Designing a minibinder against a T9SS sorting domain protein

The target is a T9SS type A sorting domain-containing protein from the Bacteroidota/Chlorobiota group, and the sequence used may be just one domain of it.

Target sequence: MLKENWTPGTGWNNYVFRIYVYNENYNWTEKLTQLWDGSVWKNYFRHLATWLDPVMVEEKQLISNSYYLFNNYPNPFNPSTVISYQLPVTGFVTLKIYDVLGNEVATLVNEEKPAGKYEVEFNATNLPSGTYFYSMTADGFSKTNKMIVIK

Its site spans strands bearing Arg18, Leu35, Phe45, Tyr98 and Phe133, along with loops around Trp12 and Val100. The binder has 64 residues and meets the site with two helices.

Starting binder: MTKEEKAEELITKIEIRNFIAQHLIEVIRTQKLSKEERKKKQEQVRELIKVIRKLKKELKKVMQ

Structure prediction before any mutation:
């Protein structure tokens, strides 16, 4: 049993282990994915990322050099909220909404975006009240947050 | 889709469901729930675990 007797506080992450190497700007440059095969941890994937260094001429730049998925606002919400995110480089972004069973109920972003900060409106008129999850992926970055729909 | 792309897709699906399951278990542990609410959330956790197991089997096949 691969933890068929789930124990509170231990979680399910003991099957996948990820090691990130970060540069001075806190952007990962190497991601090593290890999987447990039943007896040992094995290296399966190594991803290398090259980030464009910002061209700093002497001014204080407000350009963010990291991925970020912000908490949505308002939260709870009825029927609309705004989800904000940030890209340090051009890349393919997905932003998807999931229910409590992990079913995808909406796709808000599924395209290449230049570096920058973004806001996306989500309208939950056709969803029942409850807890939902939004998940961003881009170039090896992954983050999931929780939001609450009220009716 | 490459072998690596398929594996990353499956890993992402597992991670999302694990995040949700951890949230539901925390709710069950910390909140005052009616008998019916508790049963519903416990069933949701069991369903997530079932799907996670299926996805892990699928991932093993891709890795072979």
């Amino acid at each position: 049993m691969l933890k068929e007797n789930w124990t509170p506080g231990t979680g399910w992450n003991n099957y996948v282990f990820r090691i990130y190497v970060y540069n001075e700007n806190y952007n990962w440059t190497e991601k090593l994915t290890q999987l447990w095969d039943g007896s040992v941890w094995k290296n399966y994937f190594r991803h290398l990322a090259t980030w464009l260094d910002p061209v700093m001429v002497e001014e204080k730049q407000l350009i963010s050099n990291s991925y970020y998925l912000f908490n949505n606002y308002p939260n709870p919400f009825n029927p609309s909220t705004v989800i904000s995110y940030q890209l340090p480089v051009t890349g393919f972004v997905t932003l998807k909404i999931y229910d409590v069973l992990g079913n995808e109920v909406a796709t808000l972003v599924n395209e290449e975006k230049p570096a920058g900060k973004y806001e996306v409106e989500f309208n939950a008129t056709n969803l029942p009240s409850g807890t939902y999850f939004y998940s961003m992926t881009a170039d090896g970055f992954s983050k999931t947050n929780k939001m609450i729909v009220i009716k | 889709m490459t072998k690596e792309e398929k594996a990353e897709e499956l890993i992402t699906k597992i991670e999302i469901r694990n995040f949700i399951a951890q949230h539901l278990i925390e709710v069950i542990r910390t909140q005052k729930l009616s008998k019916e609410e508790r049963k519903k959330k416990q069933e949701q956790v069991r369903e997530l675990i079932k799907v996670i197991r299926k996805l892990k089997k699928e991932l093993k096949k891709v890795m072979q």

Each verdict on binding comes from rating the interface of a predicted structure, so structures and outcomes alike are computed, not measured. Every mutant carries two substitutions in the binder and is compared with the reference, the best design so far.

1. What happens if Asn18 goes to Phe and Ile20 to Val, both in helix 1? The pair is predicted to be damaging, and the mutant cannot be placed reliably. Asn18 lay against the target's Trp12 and hydrogen-bonded to its Asn13, while Ile20 rested on its Val100 and Phe133. A Phe side chain cannot make that bond and Val fills less space, so either may be responsible.

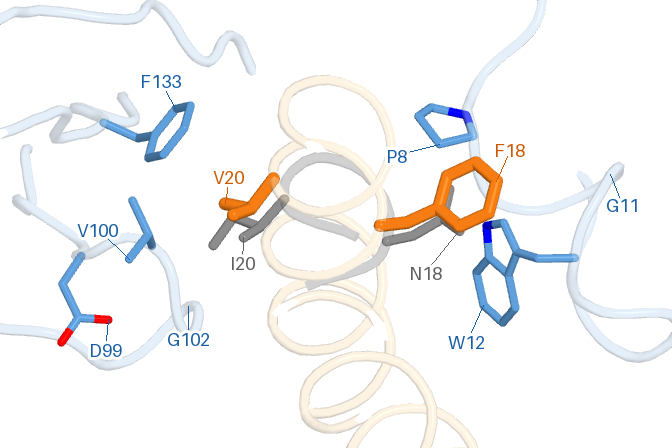
Asn18 to Phe and Ile20 to Val near target Trp12, Val100 and Phe133, with old side chains gray, new ones orange and target residues blue. Each close-up shows one of several predicted models, with close polar atoms joined by dashes; the text counts only contacts that most of the models share.

2. What about Phe19 to Glu in helix 1, with Arg53 to Phe in helix 2? This mutant scores far below the reference, with no dependable pose. Phe19 sat on the target's Phe133 and Thr144, whereas Arg53 only grazed its Glu4. Putting a charge where two rings met is the likelier cause, though the substitutions are not separated.

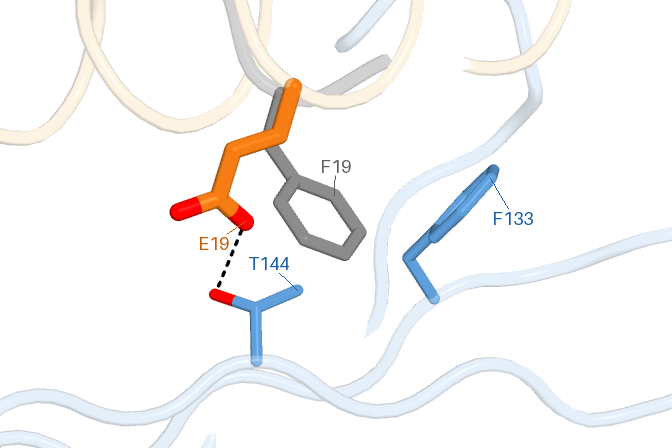
Phe19 to Glu beside target Phe133 and Thr144.

3. How does Ile16 to Val in helix 1 fare alongside Ile49 to Lys in helix 2? Together they are predicted to be advantageous, and both enter the reference. Their partners on the target stay the same, Tyr98 for position 16 and Trp12 for 49. Elsewhere, binder Glu4 reaches target His47, Glu15 hydrogen-bonds to target Ser142, and Phe19 meets target Asn145. Helix 1 may be seated more snugly, but neither substitution can take sole credit.

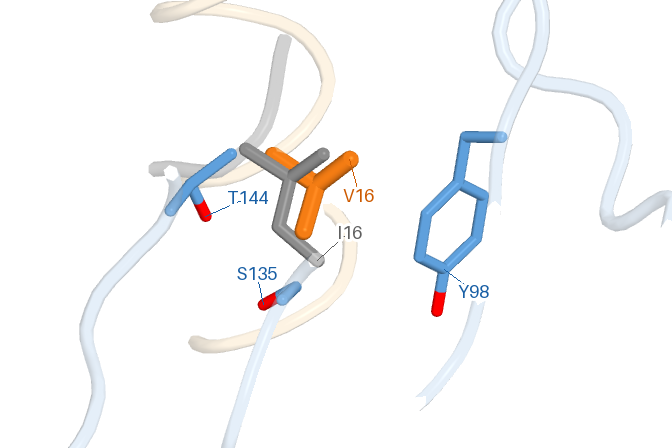
Ile16 to Val among target Tyr98, Ser135 and Thr144.

4. What follows from Ile11 to Trp and Ile20 to Lys, both in helix 1? The prediction is severely damaging, and the binding pose becomes uncertain. Ile11 touched the target's Val16, and Ile20 its Val100 and Phe133. Trp may crowd the first spot, while Lys would bring a charge onto the nonpolar second.

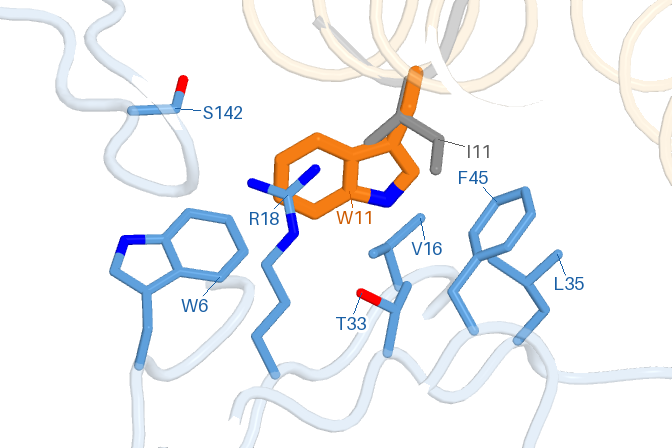
Ile11 to Trp, overlaid on the reference pose, near target Val16, Arg18 and Leu35.

5. Suppose Leu24 goes to Asp in helix 1 and Lys56 to Arg in helix 2? The result scores far below the reference. Position 24 only brushes the target's Val100, before and after. Arg56 keeps the contact with target Tyr15 and adds packing and a backbone hydrogen bond at target Trp12. These contacts do not explain the drop, although Asp favors helices poorly and may be unwelcome near Val100.

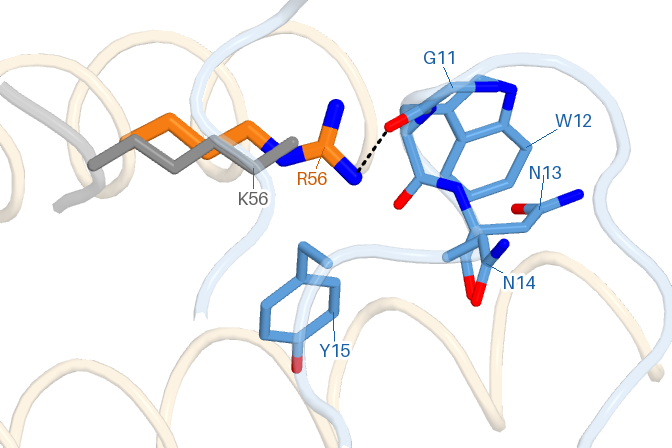
Lys56 to Arg beside target Trp12 and Tyr15.

6. What do the neighboring substitutions Gln22 to Asn and His23 to Tyr do in helix 1? They score above the reference and are carried forward. Position 22 stays against the target's Trp12 and moves its hydrogen bond there from target Thr10. Tyr23 covers target Thr131, Phe133 and Lys146 as His did, perhaps more fully with its larger ring. Binder Gln44 also picks up target Val100. The gain belongs to the pair.

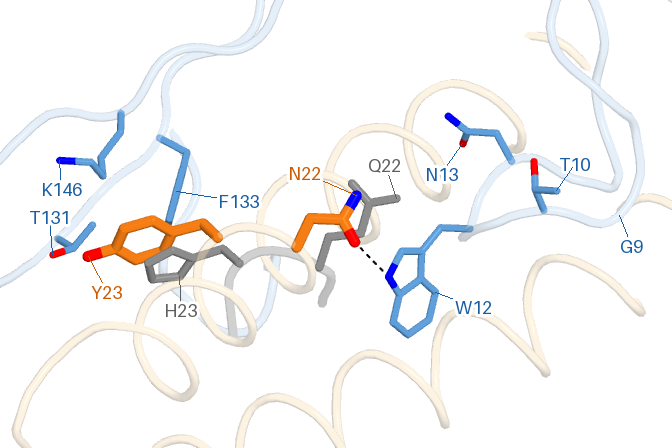
Gln22 to Asn and His23 to Tyr near target Thr10, Trp12, Thr131, Phe133 and Lys146.

7. What if Val16 returns to Ile while Val51, in helix 2, goes to Thr? This is predicted to be tolerated, and the reference stays. Either residue at 16 leans on the target's Tyr98, and position 51 has no lasting partner. The binder loses contacts with target His47, Asn145 and Tyr44 at no clear cost, so Val16 appears not to be essential.

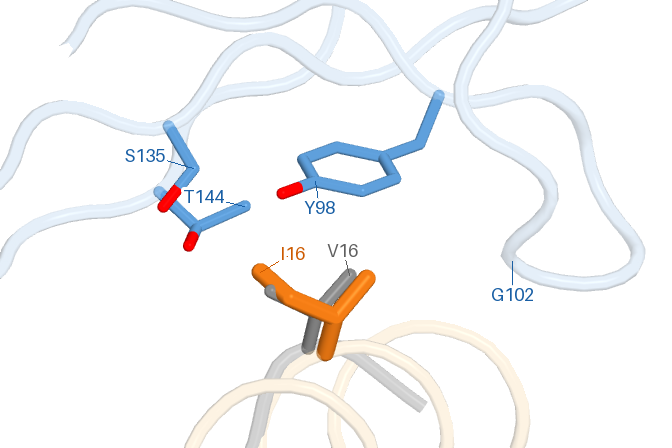
Val16 to Ile near target Tyr98, Ser135 and Thr144.

8. How about Glu15 to Met with Ile20 to Tyr, both in helix 1? This mutant falls far below the reference and has no trustworthy pose. Uncharged Met cannot reproduce Glu15's salt bridge to the target's Arg18 and is a poor partner for its Ser142. Tyr may also be too bulky for Ile20's place on target Val100 and Phe133.

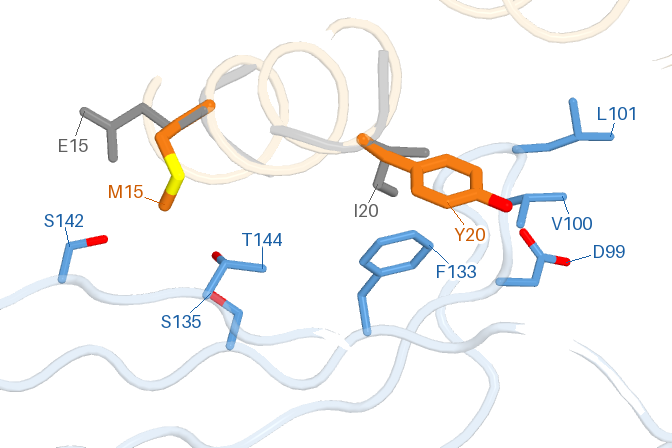
Glu15 to Met and Ile20 to Tyr, overlaid on the reference pose, near target Val100, Phe133 and Ser142.

9. And when Ile20 to Tyr is paired with Phe19 to His? The combination is predicted to be heavily damaging, again without a reliable placement. Both original residues pressed on the target's Phe133, with Phe19 also covering its Thr144 and Asn145. Tyr20 is common to this mutant and the previous one, which casts suspicion on it, but the smaller, more polar His may contribute.

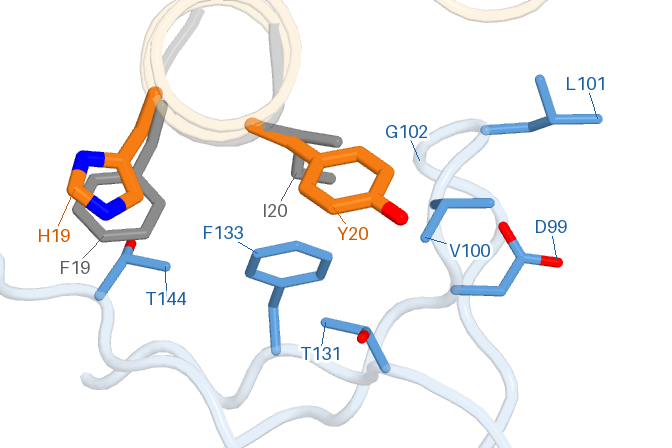
Phe19 to His and Ile20 to Tyr, overlaid on the reference pose, near target Val100, Phe133 and Thr144.

10. What comes of Glu47 to Gln and Val51 to Ser, both in helix 2? The pair is predicted to be advantageous and joins the reference. Glu47 scarcely reached the target's Leu101, whereas Gln47 settles against it, plausibly because a neutral amide is easier to hold beside a nonpolar side chain. Binder Gln44 lets go of target Val100. Ser51, like Val, makes no consistent contact, though an indirect effect remains possible.

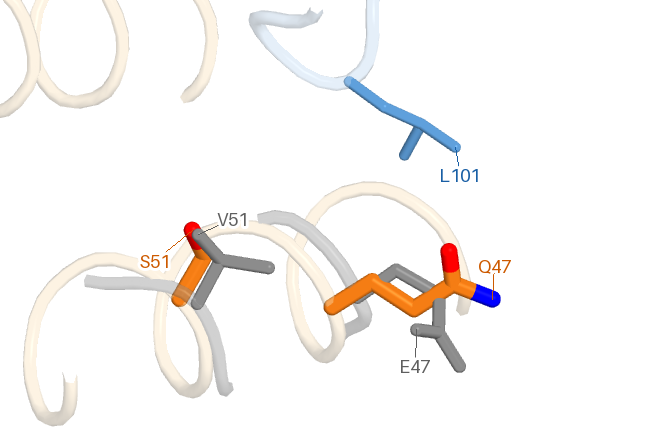
Glu47 to Gln and Val51 to Ser with target Leu101.

11. What if Arg17 in helix 1 and Leu48 in helix 2 both go to His? The mutant scores below the reference, and the binder shifts. Arg17 hydrogen-bonded to the backbone of the target's Gly102, which the shorter His hardly touches. His48 stays on target Leu101 and bonds to the backbone of target Val100. Binder Tyr23 and Leu24 gain contacts, but Gln47 leaves target Leu101 and Lys49 leaves target Trp12. The gains apparently do not cover the losses.

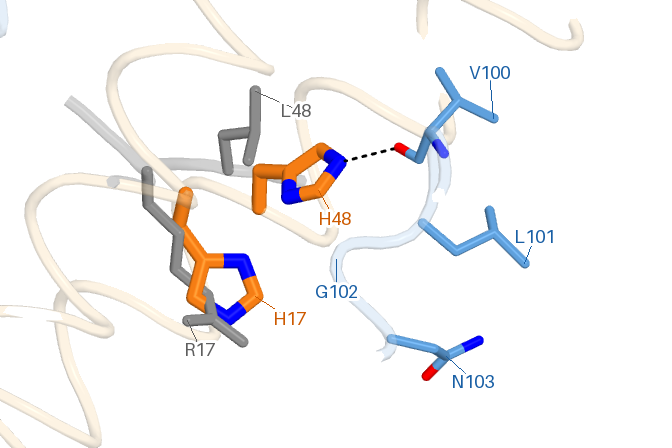
Arg17 to His and Leu48 to His beside target Val100, Leu101 and Gly102.

12. Where do Asn18 to Glu in helix 1 and Met63 to Leu in helix 2 leave us? They score about level with the reference, which is kept. Glu18 exchanges Asn's packing and backbone hydrogen bond at the target's Trp12 for contact with its Asn13. Leu63, nonpolar like Met, still covers target Leu35, Tyr44 and Phe45. Its backbone bond to Tyr44 disappears, as does binder Leu59's contact with target Tyr15, so those details seem dispensable.

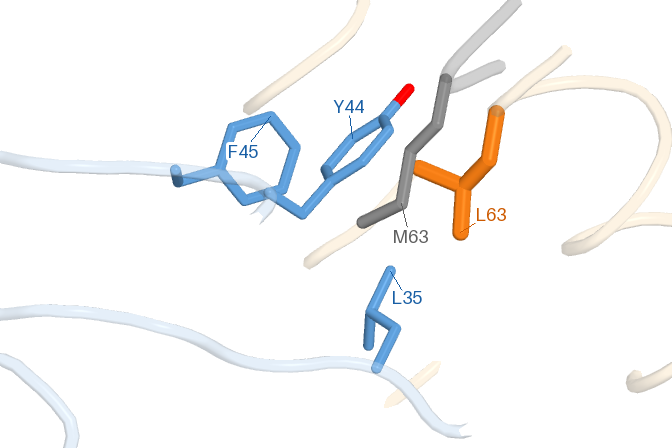
Met63 to Leu among target Leu35, Tyr44 and Phe45.

13. What is the effect of Ile20 to Phe and Ile25 to Met in helix 1? It is predicted to be very damaging, and no convincing pose emerges. Ile25 rested on the target's Trp12, and Ile20 on its Val100 and Phe133. Both replacements are nonpolar, which suggests that shape matters as well as greasiness, though either position could be responsible.

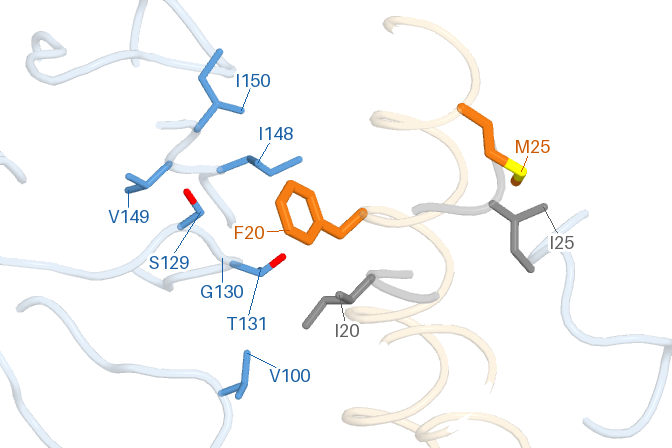
Ile20 to Phe and Ile25 to Met near target Val100, Thr131 and Ile148.

14. What happens when Lys49 and Lys56 in helix 2 both go to Arg? The exchange is predicted to be tolerated, leaving the reference unchanged. Both positions keep their charge. Arg49 drifts off the target's Trp12, while Arg56 stays on its Tyr15 without the former backbone hydrogen bond. Since Arg56 is acceptable here, Asp24 becomes the likelier cause of the drop in mutant 5, although the reference has changed since.

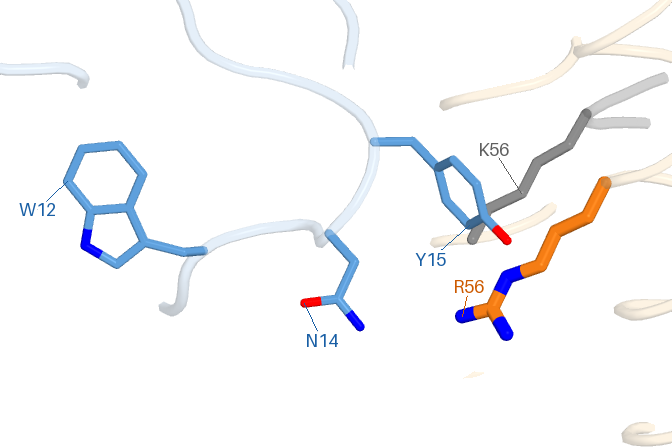
Lys56 to Arg beside target Trp12, Asn14 and Tyr15.

15. How do Phe19 to Ser and Tyr23 to Glu fare in helix 1? They score far below the reference. Ser19 loses the target's Phe133 and Asn145, keeping only Thr144, and Glu23 loses its Thr131 and Lys146, keeping only Phe133. Binder Glu15 also gives up target Ser142, while Gln44 regains target Val100. Removing both rings probably leaves too little of these strands covered.

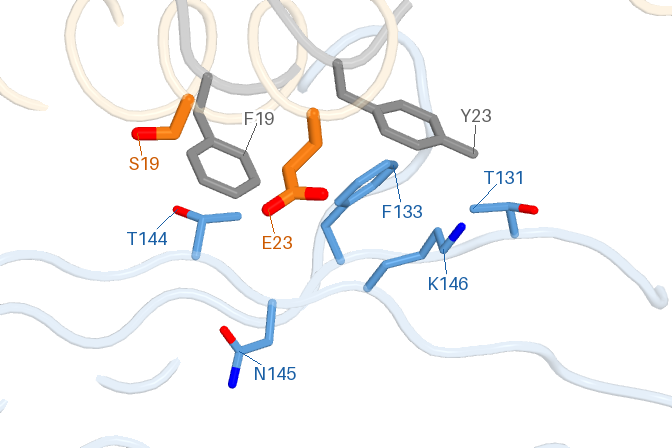
Phe19 to Ser and Tyr23 to Glu near target Thr131, Phe133, Thr144, Asn145 and Lys146.

16. What of Glu15 to Asp with Ile20 to Ala in helix 1? This pair is predicted to be damaging. Asp keeps the charge but seems too short, losing the target's Arg18 and Ser142 and merely skimming its Tyr15. Ala20 holds target Phe133 but loses Val100. New hydrogen bonds from binder Tyr23 to target Thr131 and from Lys56 to the backbone of target Trp12 apparently fail to compensate.

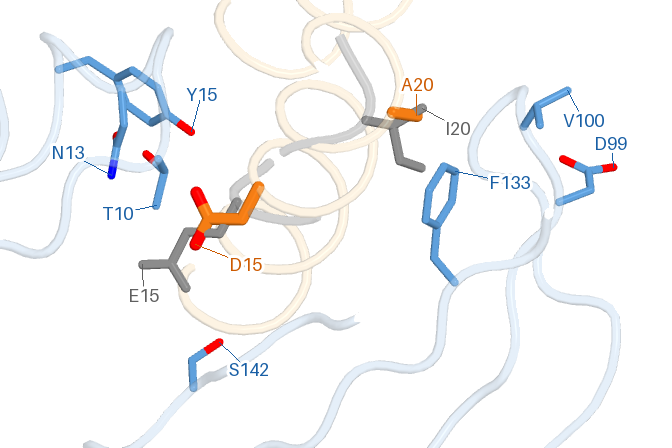
Glu15 to Asp and Ile20 to Ala near target Tyr15, Val100, Phe133 and Ser142.

The best design overall is mutant 10, carrying Ile16 to Val, Gln22 to Asn, His23 to Tyr, Glu47 to Gln, Ile49 to Lys and Val51 to Ser. It scores far above the start, with a confidently predicted interface.

Final binder: MTKEEKAEELITKIEVRNFIANYLIEVIRTQKLSKEERKKKQEQVRQLKKSIRKLKKELKKVMQ

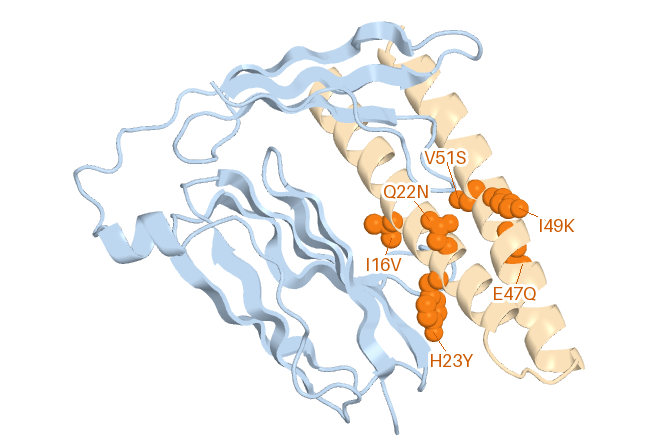
The final complex, with the target pale blue, the binder pale orange and side chains that differ from the start as orange spheres.

So what does this target want? With the caution that every substitution came in a pair, the predictions favor a nonpolar core on helix 1: Phe19, Ile20 and Tyr23 around the target's Phe133, with Ile20 also reaching its Val100. Every mutant that replaces Phe19 or Ile20 scores lower. Around this core, they favor a long acidic Glu15 for target Arg18 and Ser142, Arg17 for the backbone of target Gly102, and Asn22 and Ile25 against target Trp12. On helix 2, they favor neutral Gln47 and Leu48 on target Leu101, and Met or Leu at 63 on target Leu35, Tyr44 and Phe45. There is latitude for Val or Ile at 16, Asn or Glu at 18, and Lys or Arg at 49 and 56. The predictions argue against polar residues at 19, rings, charge or smaller side chains at 20, a shortened or neutral residue at 15, and probably Asp at 24.